# A nanobody against a dinitrogenase iron-molybdenum cofactor biosynthesis protein

The nanobody covers a patch of β-strands on a dinitrogenase iron-molybdenum cofactor biosynthesis protein from Thermoproteaceae. This surface combines nonpolar side chains, accessible backbone groups, and a neighbouring lysine and glutamate.

Target sequence: MKLTVIVDSENRVTGPGEGEYILIYEVNGDAVGLIGKEPNPALQAEMHRGLYALRRVKELGADSLIVSEIGRPGFNLAKSLNLKVYIVPEGVSADDAVKMVISGKVNVANAPTHEHGHHEHGLEFR

Starting nanobody: QVQLVESGGGLAKPGGSLRLSCVATGTLSNIIAMGWYRQAPGKDRELVAEIFNTGSTKYADSVKGRFTISRDDAKNAVYLQMSDLKSEDTAVYYCNIDDVRSGRGGISSDDYWGQGTRVTVSS

The predicted pose of the binder on its target:
């Protein structure tokens, strides 16, 4: 299976619109390999940045995505793409995050981490 | 041991073209990224262009639209087509390769650099 992680320049887990890179892991049973890395297209977008990351992850053929957070719009898109989302704390190394997921210490997310986009709702007040 | 052999540097006039080549030899596993960096006298080394094994590319703003990076995985080679050269492109250009090995002990990444090839753009 193909498992992706959104990371900063030090390969630490970030939100889908925040990290500089997409890392691509191949997982076969207990065997894990980093097979690819590329720039996160979210960083070229002005709005809906996390949605660009999710679309690219699916284009890369990923089954799963590891991020530190996901809002309602991103969660809904991930469901429509049949993309499993795993939430791992921000700053965890990508290798450790992958190990946490494949060992079963982290379950597939059933809900977003927050209900509204941080930068896409100019009139949301709470 | 991994060796990077760079070629294609030299003198150019403003508006001219050069093509840099870099071929990697030795024990390599999975080259996830190949790229070109440059260093002008008195300046820090900066990224020029990078190409990933997914086909995605990254360019410095100063070279976008003028330079094109490509790779040939069969030859473990990376190329930089430089067009519309400017005096500010004068620098030593370094080839860089990021090679990743995966195994039961985890994942390791090795970062290899060439010796550099000089590009001089002057009228």
């Amino acid at each position: 299976m193909k498992l992706t992680v959104i990371v900063d320049s030090e390969n630490r887990v970030t939100g889908p619109g925040e990290g500089e890179y997409i890392l691509i892991y191949e997982v076969n049973g207990d065997a894990v390999g980093l097979i690819g890395k590329e720039p996160n297209p979210a960083l070229q977008a002005e709005m809906h940045r996390g949605l660009y990351a999710l679309r690219r992850v699916k284009e890369l053929g990923a089954d799963s995505l590891i991020v530190s957070e996901i809002g309602r719009p991103g969660f809904n898109l991930a469901k429509s793409l049949n993309l499993k989302v795993y939430i791992v704390p921000e700053g965890v190394s990508a290798d450790d995050a992958v190990k946490m997921v494949i060992s079963g210490k982290v379950n597939v997310a059933n809900a977003p981490t927050h209900e509204h986009g941080h930068h896409e709702h100019g009139l949301e007040f709470r | 041991q991994v060796q990077l052999v760079e070629s294609g540097g030299g003198l150019a006039k403003p508006g001219g073209s050069l093509r840099l080549s870099c071929v990697a030899t030795g024990t390599l596993s999975n080259i996830i990224a190949m790229g070109w960096y440059r260093q002008a006298p008195g300046k820090d080394r900066e990224l020029v262009a990078e190409i990933f094994n997914t086909g995605s590319t990254k360019y410095a703003d100063s070279v976008k639209g003028r330079f094109t990076i490509s790779r040939d995985d069969a030859k473990n080679a990376v190329y930089l087509q430089m067009s519309d050269l400017k005096s500010e492109d004068t620098a030593v250009y370094y080839c860089n390769i990021d090679d990743v090995r995966s195994g039961r002990g985890g994942i390791s990444s090795d970062d290899y650099w060439g010796q550099g090839t000089r590009v001089t753009v002057s009228s």

Numbering is sequential along each chain and follows no antibody scheme. At the start, the binder's CDR2 loop covers target Glu38 and its surroundings, CDR1 rests against target Lys37, and CDR3 lies over target Leu34. All structures and outcomes here come from computer prediction rather than laboratory measurement. Each variant is built from and compared with the working design, the best so far.

## 1. Ile32Trp, Asn53Thr and Thr54Tyr

Together, Ile32Trp, Asn53Thr and Thr54Tyr are predicted to destabilize the complex greatly. Originally, binder Ile32 touches target Lys37, binder Asn53 hydrogen-bonds to the backbone of target Ile35, and binder Thr54 hydrogen-bonds to target Glu38 while touching Leu60. The variant cannot be placed reliably. Two large rings may crowd the interface, but no edit is isolated, and all are dropped.

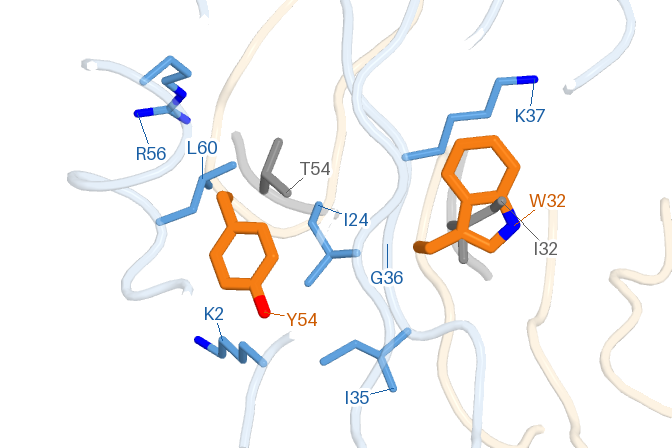
Thr54Tyr and Ile32Trp, with old side chains in gray, new ones in orange, and target residues including Ile35, Lys37 and Leu60 in blue. These views use one predicted model apiece and draw its polar contacts as dashes; the description keeps to bonds found in a majority of the models.

## 2. Phe52Gln and Ile107Leu

The variant with Phe52Gln and Ile107Leu is predicted to bind far worse. Binder Phe52 lies against target Tyr21, Lys37, Glu38 and Pro39, and binder Ile107 against target Tyr25, Gly33 and Leu34. Their replacements have no dependable modelled position. Losing the flat aromatic face could be costly, as could shifting the aliphatic branch. The starting design stays.

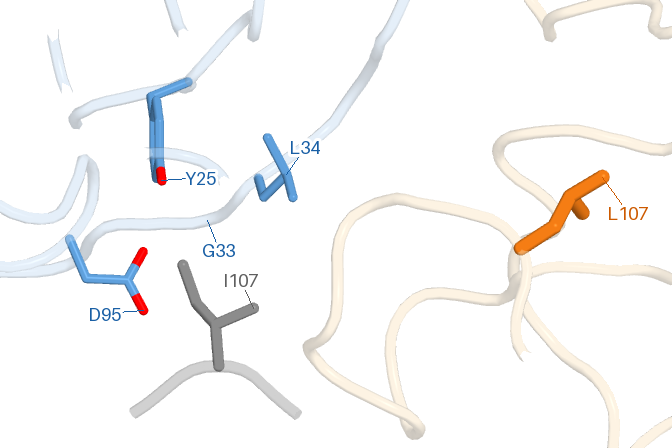
Ile107Leu, with the variant overlaid on the earlier pose, beside target Tyr25, Gly33, Leu34 and Asp95.

## 3. Thr54Ser

Thr54Ser alone is predicted to be harmful and is not kept. Serine retains a hydroxyl like the one that bonds to target Glu38, but lacks threonine's methyl group. That methyl may fill space near target Leu60 or orient the hydroxyl, although the variant's placement is too uncertain to tell.

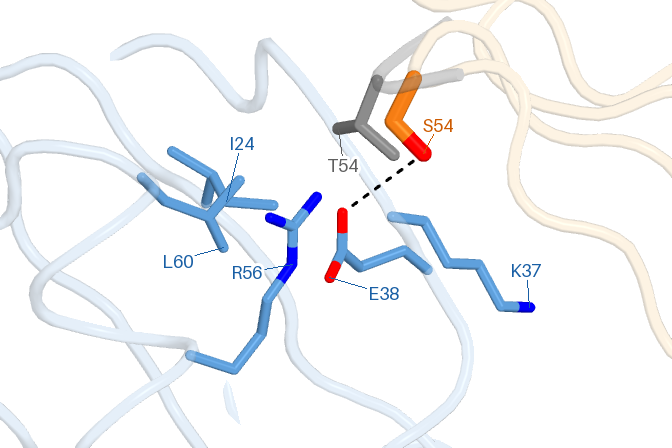
Thr54Ser with target residues including Glu38, Arg56 and Leu60.

## 4. Phe52Tyr and Asp98Glu

Pairing Phe52Tyr with Asp98Glu is predicted to stabilize the complex, and both enter the working design. Binder Tyr52 keeps a ring against target Lys37, Glu38 and Pro39. Binder Asp98 has no lasting partner, whereas glutamate, one methylene longer, forms a salt bridge with target Lys37. Binder Lys58 also gains contact with target Pro39. The bridge is a plausible cause, but the edits are not tested separately.

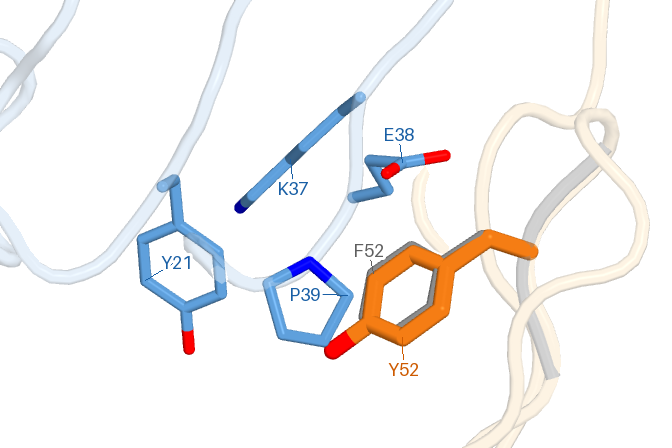
Phe52Tyr with target Tyr21, Lys37, Glu38 and Pro39.

## 5. Ser102Asn

With Ser102Asn in CDR3, the nanobody is predicted to bind better. Serine makes no persistent contact, while asparagine meets target Gly33 and hydrogen-bonds to the backbone of target Leu34. Its amide apparently reaches a strand that the shorter hydroxyl cannot. The edit is carried forward.

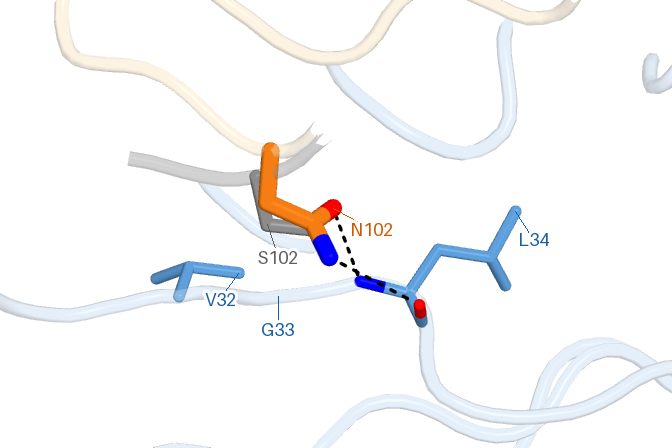
Ser102Asn beside target Val32, Gly33 and Leu34.

## 6. Asn53Pro

Asn53Pro is predicted to destabilize the complex. Proline loses the hydrogen bond to the backbone of target Ile35 and only grazes Lys37, while binder Thr54 loses its packing against target Glu38 and Leu60. Unable to donate a hydrogen bond, proline may also distort CDR2. New contacts from binder Ile32 to target Leu34 and binder Lys58 to target Tyr21 evidently do not compensate, so asparagine stays.

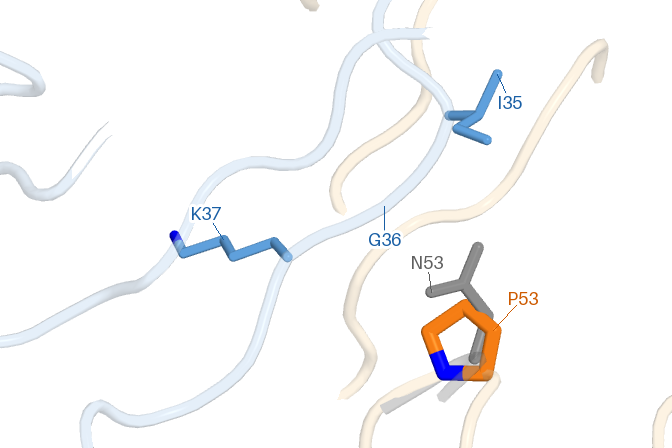
Asn53Pro near target Ile35, Gly36 and Lys37.

## 7. Ser56Leu and Ile107Ser

The combination of Ser56Leu and Ile107Ser is predicted to be harmful. Binder Leu56 touches target Glu38 and Pro39 but lacks serine's hydrogen bond to that glutamate. Binder Ser107 still meets target Leu34 and bonds through its own backbone to target Asp95, yet gives up target Tyr25 and Gly33. Reduced nonpolar coverage may matter, though either edit could be responsible. Neither is retained.

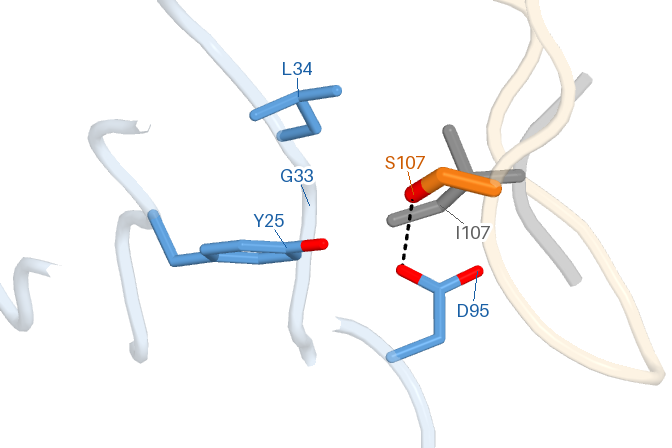
Ile107Ser with target Tyr25, Gly33, Leu34 and Asp95.

## 8. Asn30Phe and Asn102Thr

Much worse binding is predicted for Asn30Phe with Asn102Thr. Binder Phe30 settles against target Ile35, which asparagine only brushes. Binder Thr102, however, loses the bond to the backbone of target Leu34 and merely skims target Val32 and Gly33. Elsewhere, binder Ile32 gains target Leu34 and Gly36, while binder Thr54 loses packing against target Glu38. The missing hydrogen bond and the bulky ring are both possible causes, and the pair is dropped.

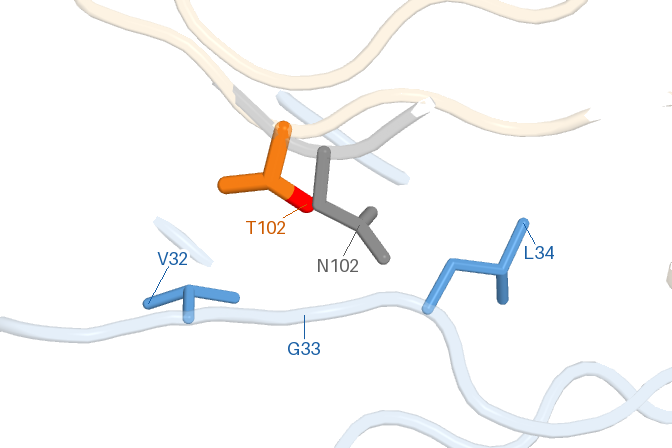
Asn102Thr beside target Val32, Gly33 and Leu34.

## 9. Ser56Asn

Ser56Asn is predicted to be very harmful, so serine remains. Both side chains touch and hydrogen-bond to target Glu38, and the contacts therefore do not explain the result. The position may simply suit a smaller residue.

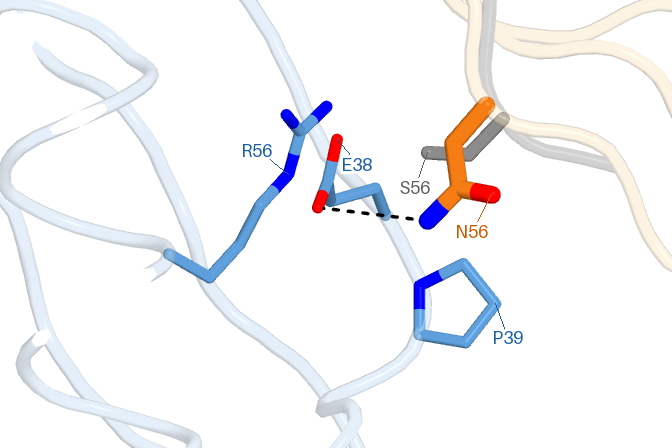
Ser56Asn near target Glu38, Pro39 and Arg56.

## 10. Ile32Asp and Ser56Asn

Ile32Asp with Ser56Asn is predicted to destabilize the complex severely, and both are discarded. The old residues contact target Lys37 and Glu38, respectively, but no trustworthy arrangement emerges for the new ones. Burying a carboxylate could be costly even near lysine. Since Ser56Asn already fares very poorly alone, the aspartate's share is unknown.

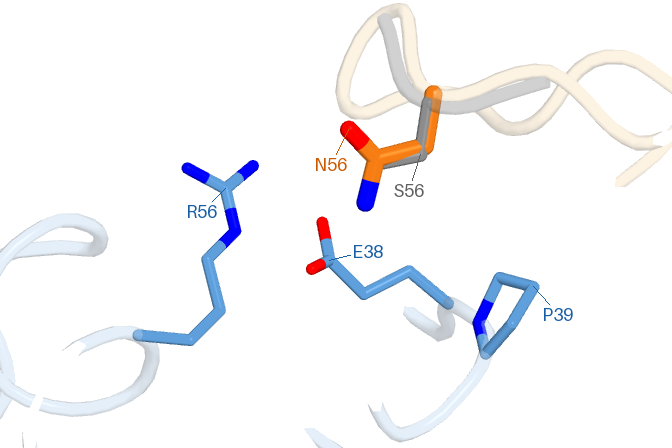
Ser56Asn, with the variant overlaid on the earlier pose, near target Glu38, Pro39 and Arg56.

## 11. Ile32Val, Lys58Arg and Ser109Phe

Ile32Val, Lys58Arg and Ser109Phe together are predicted to be harmless, with no clear benefit. Binder Val32 keeps the contact with target Lys37. Where lysine only grazes target Tyr21, binder Arg58 hydrogen-bonds to it, forms a salt bridge with target Glu20 and touches Pro39. Binder Phe109, unlike serine, reaches target Asn11 and Leu34, and binder Tyr52 gains target Tyr21. Why these additions bring no advantage is unclear. The working design is unchanged.

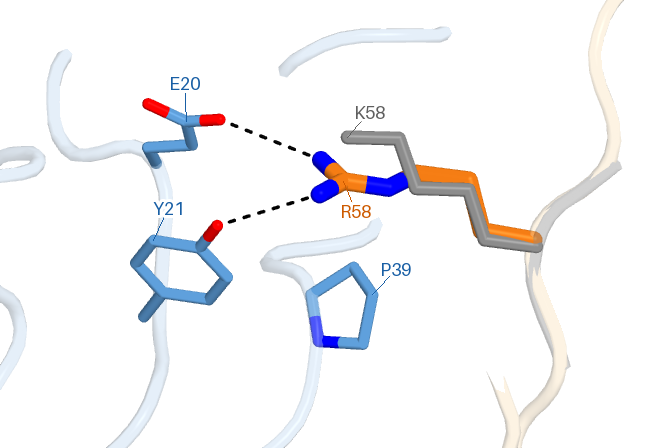
Lys58Arg with target Glu20, Tyr21 and Pro39.

## 12. Asn30Leu and Lys58Arg

Asn30Leu with Lys58Arg is predicted to be helpful, and both are adopted. Binder Leu30 turns a glancing contact with target Ile35 into nonpolar packing. Binder Arg58 again pairs with target Glu20 and rests against Pro39. Either could supply the gain, which comes despite binder Ser56 losing its hydrogen bond to target Glu38.

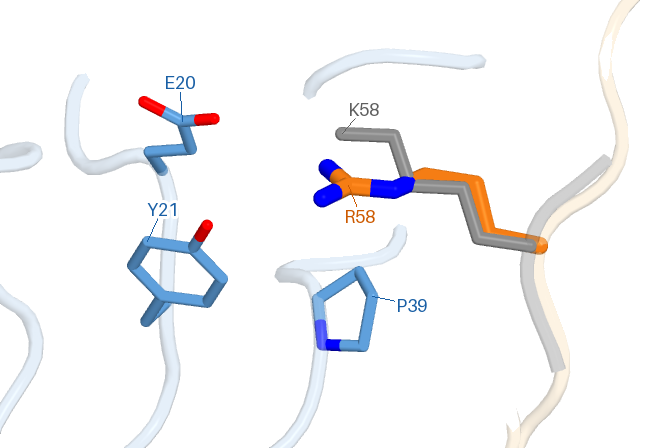
Lys58Arg beside target Glu20, Tyr21 and Pro39.

## 13. Ile32Leu

Predicted binding is about the same with Ile32Leu. Binder Ile32 now touches target Leu34, Gly36 and Lys37, and leucine keeps only Gly36 and Lys37. Binder Asn102 also loses its contacts with target Gly33 and Leu34, suggesting that its hydrogen bond is not always essential. The edit is not carried forward.

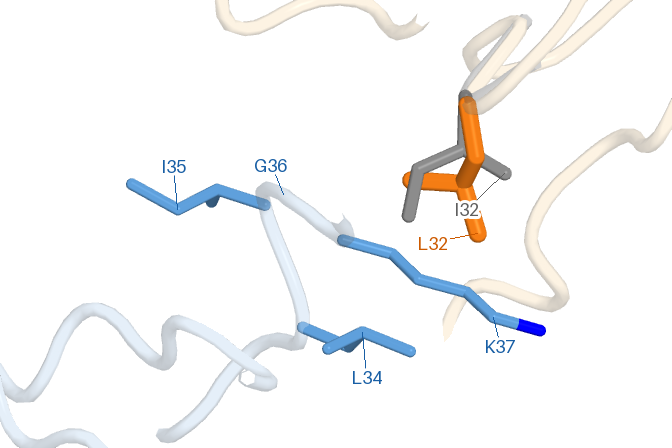
Ile32Leu along target Leu34, Ile35, Gly36 and Lys37.

## 14. Ile32Val, Arg104Ala and Ser109Phe

A variant carrying Ile32Val, Arg104Ala and Ser109Phe is predicted to bind better and becomes the working design. The smaller binder Val32 keeps only target Lys37, while binder Phe109 adds contact with target Asn11 and Leu34. Binder position 104 has no consistent partner before or after. The ring may help by covering nonpolar surface, but Ile32Val and Ser109Phe also occur in the neutral variant 11, so context or removal of arginine may matter.

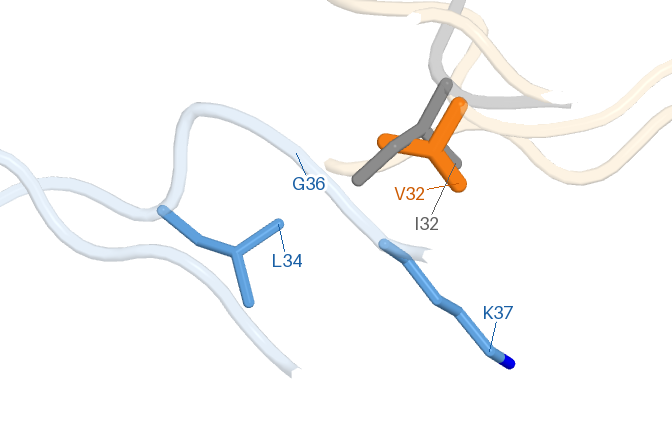
Ile32Val with target Leu34, Gly36 and Lys37.

## 15. Ala33Met

Ala33Met in CDR1 is predicted to stabilize the complex and is kept. Neither residue engages the target consistently, so direct contacts offer no explanation. Methionine might support the binding loops from within the nanobody.

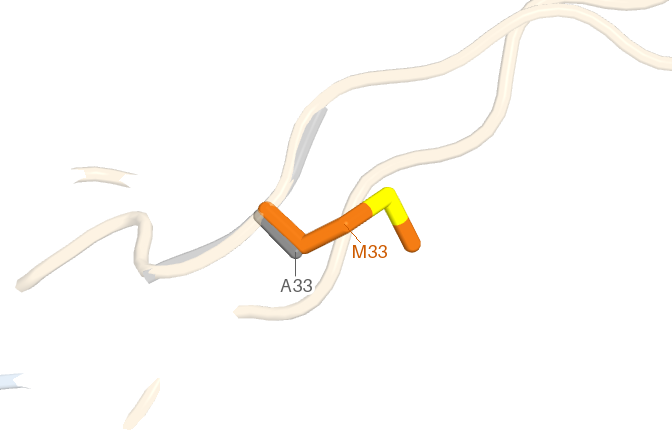
Ala33Met, with no target residue close enough to be drawn.

## 16. Val100Gly

Val100Gly is predicted to be roughly neutral. Binder Val100 rests against target Leu34, which glycine scarcely reaches, while binder Phe109 gains contact with target Lys37. Other CDR3 residues may cover this patch well enough. The working design keeps valine.

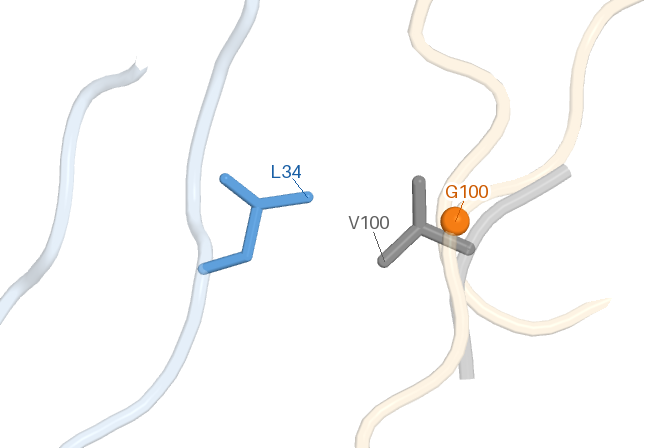
Val100Gly beside target Leu34.

## What this target wants from a binder

The best design overall is variant 15, which is predicted to bind far better than the start and has a confidently modelled interface. It carries Asn30Leu, Ile32Val, Ala33Met, Phe52Tyr, Lys58Arg, Asp98Glu, Ser102Asn, Arg104Ala and Ser109Phe.

Final nanobody: QVQLVESGGGLAKPGGSLRLSCVATGTLSLIVMMGWYRQAPGKDRELVAEIYNTGSTRYADSVKGRFTISRDDAKNAVYLQMSDLKSEDTAVYYCNIEDVRNGAGGISFDDYWGQGTRVTVSS

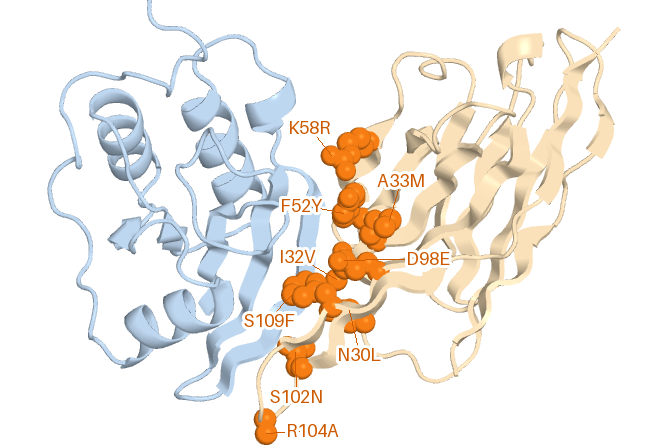
The whole final complex, with the target pale blue, the binder pale orange, and side chains that differ from the start as orange spheres.

The predictions favor asparagines at binder positions 53 and 102 to bond with the target's strand backbone, an aromatic ring at 52 across target Lys37 to Pro39, and threonine at 54 and serine at 56 beside target Glu38. They also favor methionine at binder position 33, perhaps indirectly.

Around this core, the favored design matches charges, with binder Glu98 facing target Lys37 and binder Arg58 facing target Glu20. Nonpolar binder residues cover the rest: Leu30 lies on target Ile35, and Ile107 and Phe109 flank target Leu34. Support for these choices comes only from combined edits. Binder position 32 accepts several branched aliphatic residues, and position 100 tolerates glycine.

The predictions disfavor proline at binder position 53, serine at 54 and especially asparagine at 56. Less certainly, because the edits come in groups, they disfavor large rings at 32 and 54, loss of the ring at 52, threonine at 102 and serine at 107.